Scientist: How does a binder cover a greasy helical surface that is interspersed with charged side chains? That is the problem posed by this site on a RiboL-PSP-HEPN domain-containing protein from Limnothrix.

The target sequence is: MQIQSDLARYICIRIAGLIETTVRDFYTEYAESKSTQNVAKYVGHKLEKFQNPDMNKLKMLATEFSESWGQELEELEEIDRLAVTSIVKTRHSIAHGGDTSISLAIVEAYYKRVLKVLLVIQNQCDITEG

The starting minibinder, 72 residues long, is: MVSPGERRLLVRLLRRFTIDLGFDPDEGTRFVDREIRRARASDMASEDILWDAIVLYYHVLVERAGRLPPLN

Modelled complex:
């Protein structure tokens, strides 16, 4: 059915956006908890340039905060790291009018692997007391 | 059951989803609360909760509008 292929493409784009905004939120909140308000505001403005994050961009950003954070992301399973890049590449292909054939099952698989990556970043930025 | 860290991530992602979709704050809060309650009642794994919420939301949009919004 044409609707399920369109739905898969739409959800893929939405998930790519969620990754981008959620990662910015993690680092913005980290900066706010660890620094003065004016320094945190500067970090937040720099993070507005963080867009379309493939796995290399996630690693580079994490490394700017801590060498060990970048290293921990690099130590993730290859299949989990590739899922981040696959979502971004698929979003790029769709945005350029590519005839991208993707199923809902494939997007769901990418999504579940991306959650593992986001959980690592959440733990690195853990600003809760518990 | 889900770990506390996985639950925190789920809640964050649901909230961000409602913000990105332009829900007003009260509707966003009700959406998140409803999805969390539904998941607890069903003993659903955390990764399935958000996926289900996203898919259901877009199926409802398609049923009402007959099409998906333009992609950007």

Colleague: This binder approaches with helices 1 and 3 and its tail. However believable they seem, the structures and binding effects here are computed, not measured.

Scientist: Binder E47, in helix 3, rests against target K112 and makes a backbone hydrogen bond to target Y111. Does E47->L reduce binding?

Colleague: No, predicted binding holds. Leucine touches target K112 and L115 but lacks the hydrogen bond, perhaps an even trade. Only improvements carry forward, so the start remains the working design.

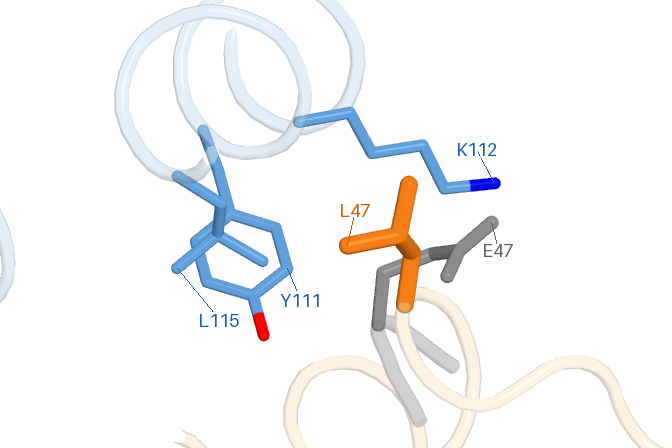
E47->L beside target Y111, K112 and L115, with the old side chain gray, the new one orange and target residues blue. In every panel, a dashed line is a polar contact in that particular model; the description keeps to bonds found in a majority of the models.

Scientist: Binder D24, in a loop, and R37, in helix 2, make no lasting target contact. Would a design with D24->S and R37->A outcompete the working design?

Colleague: Plausibly not; they look evenly matched in the predictions. Neither replacement engages the target, which probably explains the tie.

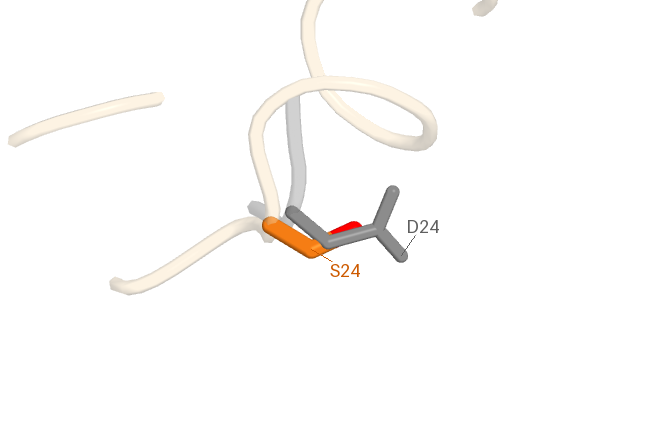
D24->S, with no target residue near enough to draw.

Scientist: In helix 1, binder L9 nestles against target F26, L118 and L119, with a backbone hydrogen bond to Q122. Does L9->K, together with E47->V beside target Y111 and K112, make a better binder?

Colleague: No, a worse one is predicted. The lysine hydrogen-bonds with target N123, while the valine keeps the backbone bond and touches target Y111 and L115. I suspect the charge suits that oily patch poorly, though neither mutation is isolated.

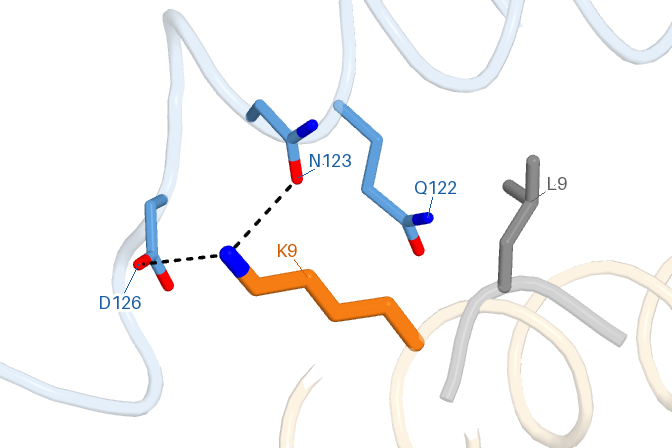
L9->K near target Q122, N123 and D126, with the old binder laid onto the new pose.

Scientist: Further along helix 1, binder F17 leans on target R14, and binder L21 grazes it. Do F17->K and L21->M reduce binding?

Colleague: Yes, they are predicted to. The binder shifts, its new lysine sits near target R14, and the methionine finds no stable contact. Repulsion between positive charges may contribute.

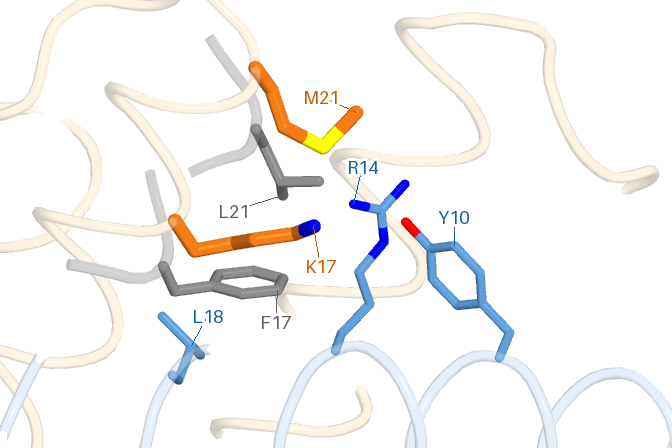
F17->K and L21->M with target Y10, R14 and L18.

Scientist: Binder L21 touches target R14 lightly. Would L21->P outcompete the working design?

Colleague: No, it would be expected to lose. Proline makes no lasting contact, but so small a change in contact explains little. More likely it disturbs helix 1, since it lacks a backbone amide hydrogen.

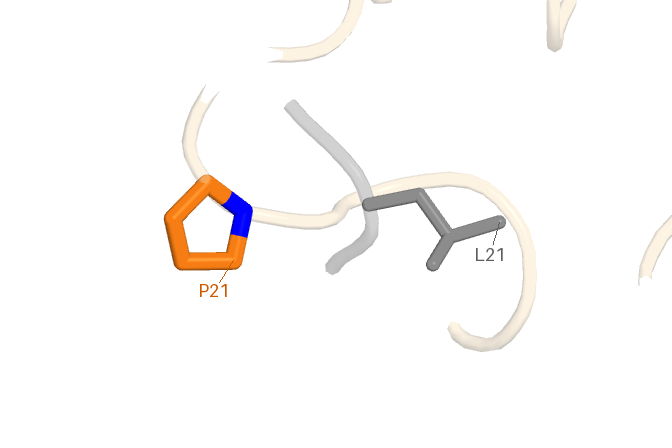
L21->P, with the old binder laid onto the new pose and no target residue close enough to show.

Scientist: Binder S3 and A45 sit in loops without engaging the target. Do S3->T and A45->S make a better binder?

Colleague: No, it's no different as modelled. Both mild changes stay off the interface, presumably leaving it undisturbed.

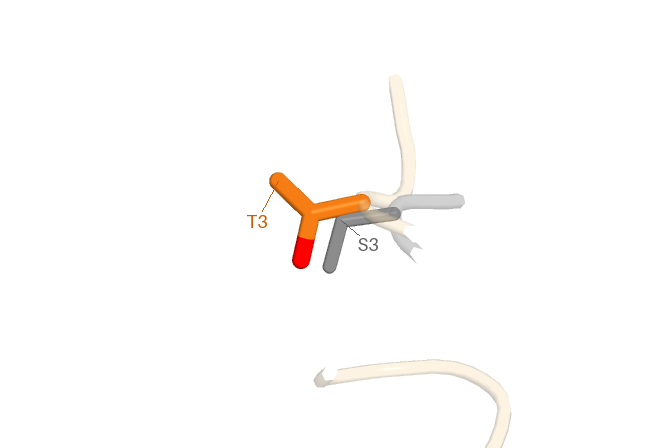
S3->T, with no target residue in drawing range.

Scientist: Binder L50, in helix 3, lies against target Y111. Does L50->D reduce binding?

Colleague: Yes, predicted binding falls. Aspartate holds no contact, and nearby binder E47 loses its contacts with target Y111 and K112. A short, charged side chain is probably costly to shield from water here.

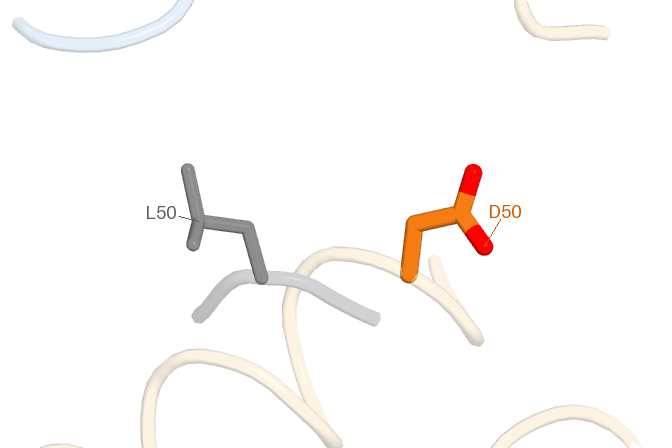
L50->D, with the old binder overlaid on the new pose and no target residue near enough to draw.

Scientist: Binder L9 sits on target F26, L118 and L119, while binder V62, in helix 3, touches target I3. Would L9->F with V62->K outcompete the working design?

Colleague: No, the prediction is that it loses. The binder shifts, with phenylalanine against target L18, T22, Y111, L115 and L118, and the lysine unengaged. Binder R16 loses its salt bridge to target D25. The ring may be too bulky for the original fit, but losing the valine could also matter.

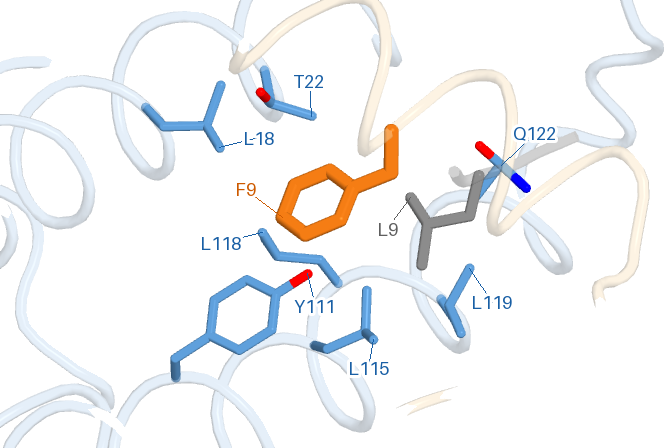
L9->F among target L18, T22, Y111, L115, L118, L119 and Q122.

Scientist: Binder R8, in helix 1, only brushes target Q122 and D126. Does R8->N make a better binder?

Colleague: No, computed binding is about the same. Asparagine hydrogen-bonds to target Q122, but that may merely replace bonds to water.

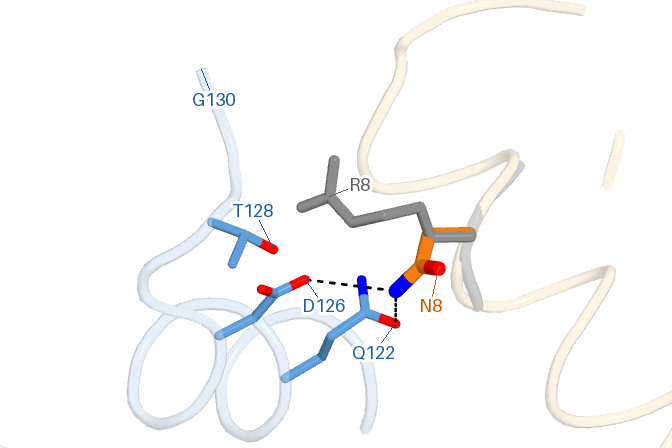
R8->N near target Q122, D126, T128 and G130.

Scientist: Binder D20, also in helix 1, skims target R14, G17, L18 and T21. Does D20->L reduce binding?

Colleague: No, it is predicted to hold. Leucine settles against target L18 as binder R16 loses touch with it, so one contact may simply replace another.

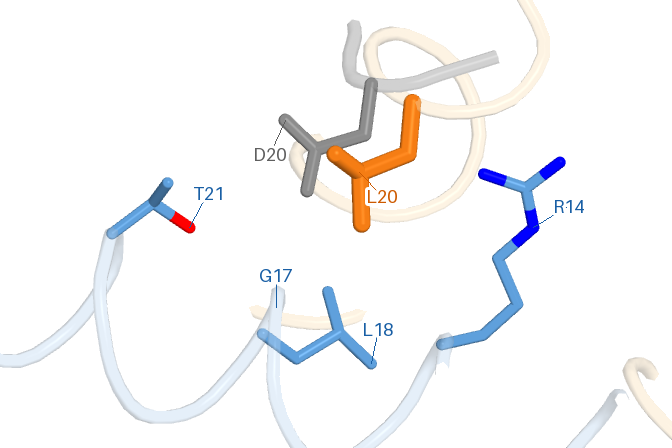
D20->L with target R14, G17, L18 and T21.

Scientist: Binder L9 covers target F26, L118 and L119, and binder H59, in helix 3, meets target L7. Would L9->S with H59->W outcompete the working design?

Colleague: No, it is predicted to lose by a wide margin. The binder cannot be placed reliably, so there are no new contacts to read. Small, polar serine may leave the oily patch bare, or tryptophan may crowd its neighbors.

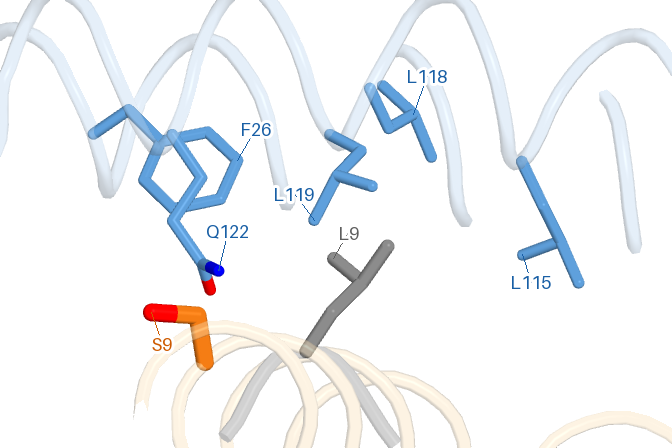
L9->S, laid onto the earlier design's pose, with target F26, L115, L118, L119 and Q122.

Scientist: Back at binder L21, which grazes target R14, does L21->F make a better binder?

Colleague: No, it is modelled as no different. The ring makes firmer contact with target R14, apparently too little to matter.

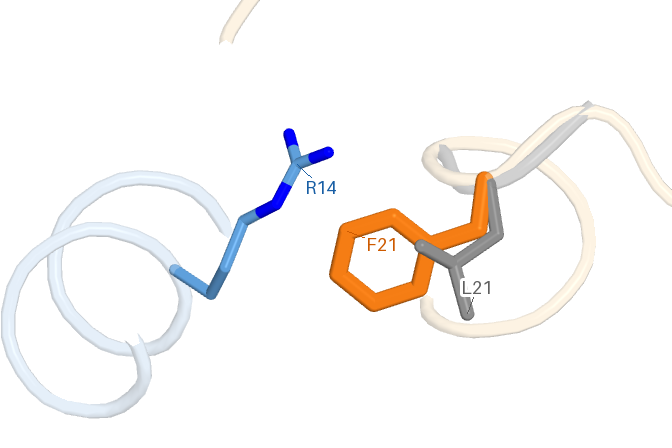
L21->F beside target R14.

Scientist: Binder V55, in helix 3, just reaches target I11 and L104. Does V55->L reduce binding?

Colleague: No, computed binding holds. Leucine also reaches target L7, but its contacts all remain glancing, probably too light to help.

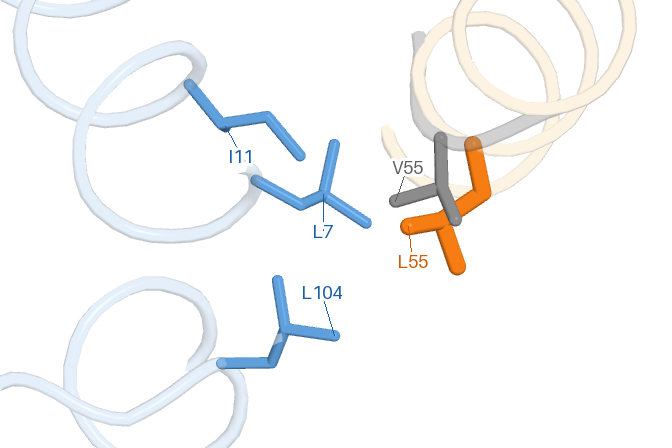
V55->L near target L7, I11 and L104.

Scientist: Binder R30, in helix 2, has no lasting target contact, while binder L68, in the tail loop, rests on target D6, L7 and Y10. Would R30->E with L68->P outcompete the working design?

Colleague: Yes, by a large predicted margin, and both mutations enter the working design. Glutamate stays off the target, and proline touches only target D6. Binder D20, L21 and L50 gain contacts with target T21, R14 and L18 respectively, while binder D48 loses its salt bridge to target K112. Proline may stiffen the tail, and glutamate may ease repulsion within this arginine-rich binder. Neither can be credited alone.

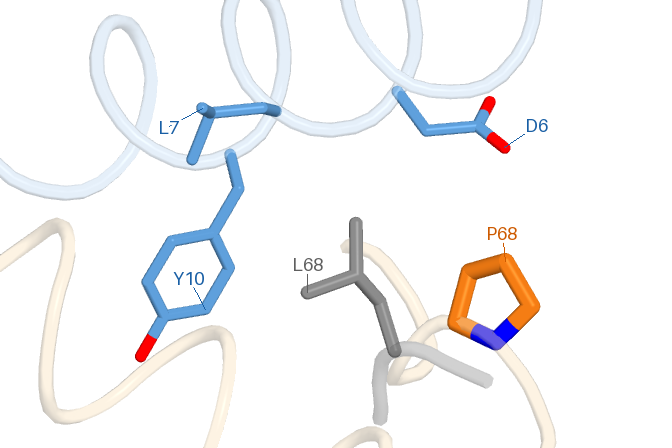
L68->P with target D6, L7 and Y10.

Scientist: In helix 3, binder W51 lies among target I11, L104, V107, E108 and Y111, and binder Y58 now meets target D6, L7 and Y10. Do W51->Y and Y58->F make a better binder?

Colleague: No, a far worse one is expected. The binder moves, bringing the new tyrosine to target K112 and the phenylalanine to target I11, E108 and Y111, where tryptophan used to sit. Ring size and polar groups may set the helix's alignment, though the mutations cannot be separated.

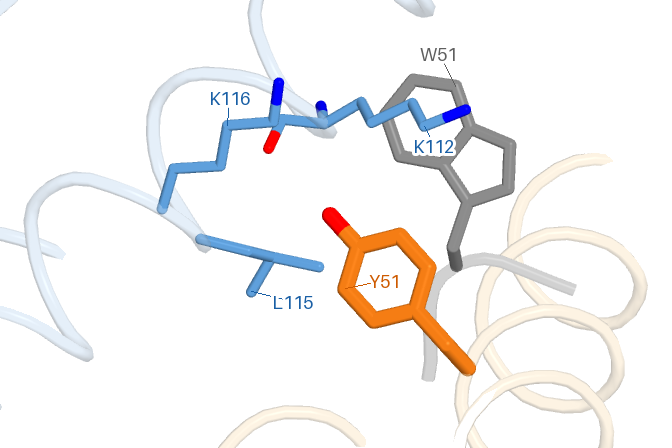
W51->Y near target K112, L115 and K116, with the old binder laid onto the new pose.

Scientist: Binder L13, in helix 1, contacts target T22 and L118, while binder H59 now only brushes target L7. Do L13->P and H59->E reduce binding?

Colleague: Yes, predicted binding drops steeply. Proline touches target L18, glutamate is unengaged, and binder G5 and E6 lose their hold on target Q122 and L119. A proline-distorted helix is a plausible cause, although glutamate may share the blame.

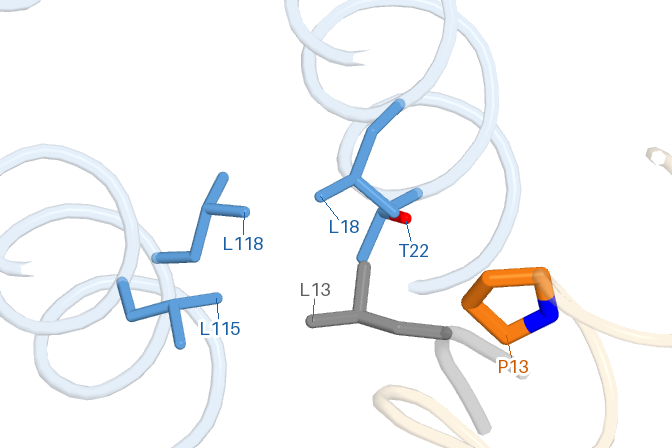
L13->P with target L18, T22, L115 and L118.

Scientist: Binder L50 now touches both target L18 and Y111. Would L50->Q outcompete the working design?

Colleague: Yes, it is predicted to, and it becomes the working design. Glutamine lies against target Y111 and hydrogen-bonds to it. The binder also shifts, its R7 pairing with target E129 and its R8 reaching target F26 and I127. Neutral and longer than aspartate, glutamine probably suits the tyrosine better, though the shift may contribute too.

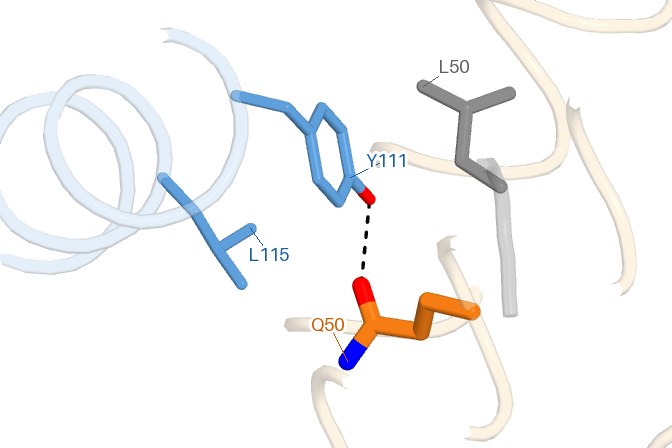
L50->Q beside target Y111 and L115, with the old binder overlaid on the new pose.

Scientist: Binder R8 now lies against target F26 and I127, hydrogen-bonds to Q122 and the T128 backbone, and forms a salt bridge with E129. Does R8->E make a better binder?

Colleague: No, it's no different in the prediction. Glutamate merely grazes target Q122, and binder R7 loses its salt bridge. Binder R12 gains one with target E29, which may compensate, but the contacts don't fully explain the tie.

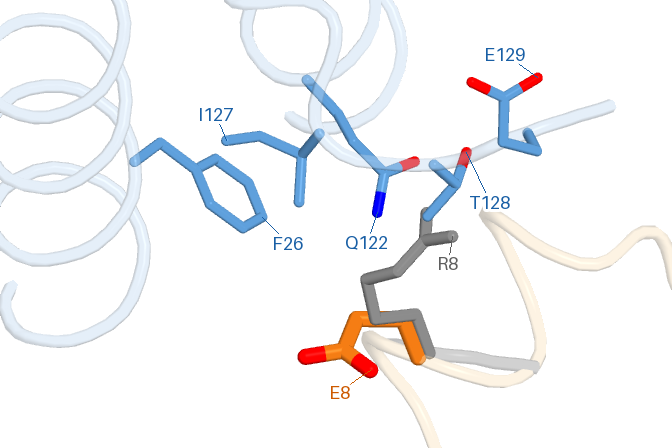
R8->E with target F26, Q122, I127, T128 and E129.

Scientist: Which design comes out best overall?

Colleague: The one carrying R30->E, L68->P and L50->Q. It is predicted to bind far better than the start, with a confidently modelled interface.

Its sequence is: MVSPGERRLLVRLLRRFTIDLGFDPDEGTEFVDREIRRARASDMASEDIQWDAIVLYYHVLVERAGRPPPLN

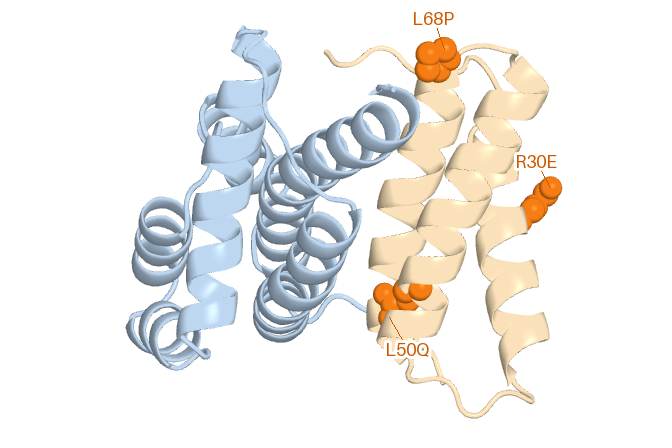
The final complex, with the target pale blue, the binder pale orange and side chains that differ from the start as orange spheres.

Scientist: So what does this target want from a binder?

Colleague: The predictions favor leucine at binder position 9 against target F26, L115, L118 and L119, and tryptophan at 51 among target I11, L104, V107 and Y111. Binder L13, F17 and Y58 cover the stretch from target L7 to L18. Those preferences rest on contacts and paired mutations. The cleanest evidence is at binder position 50, beside target Y111, where glutamine is favored over leucine, and leucine over aspartate. Proline at binder position 68 is favored together with glutamate at 30.

They argue against proline within helix 1 and, less certainly, against charged, tiny or bulky replacements for binder L9, or lysine at binder position 17 facing target R14. Binder position 8 appears tolerant despite its many contacts.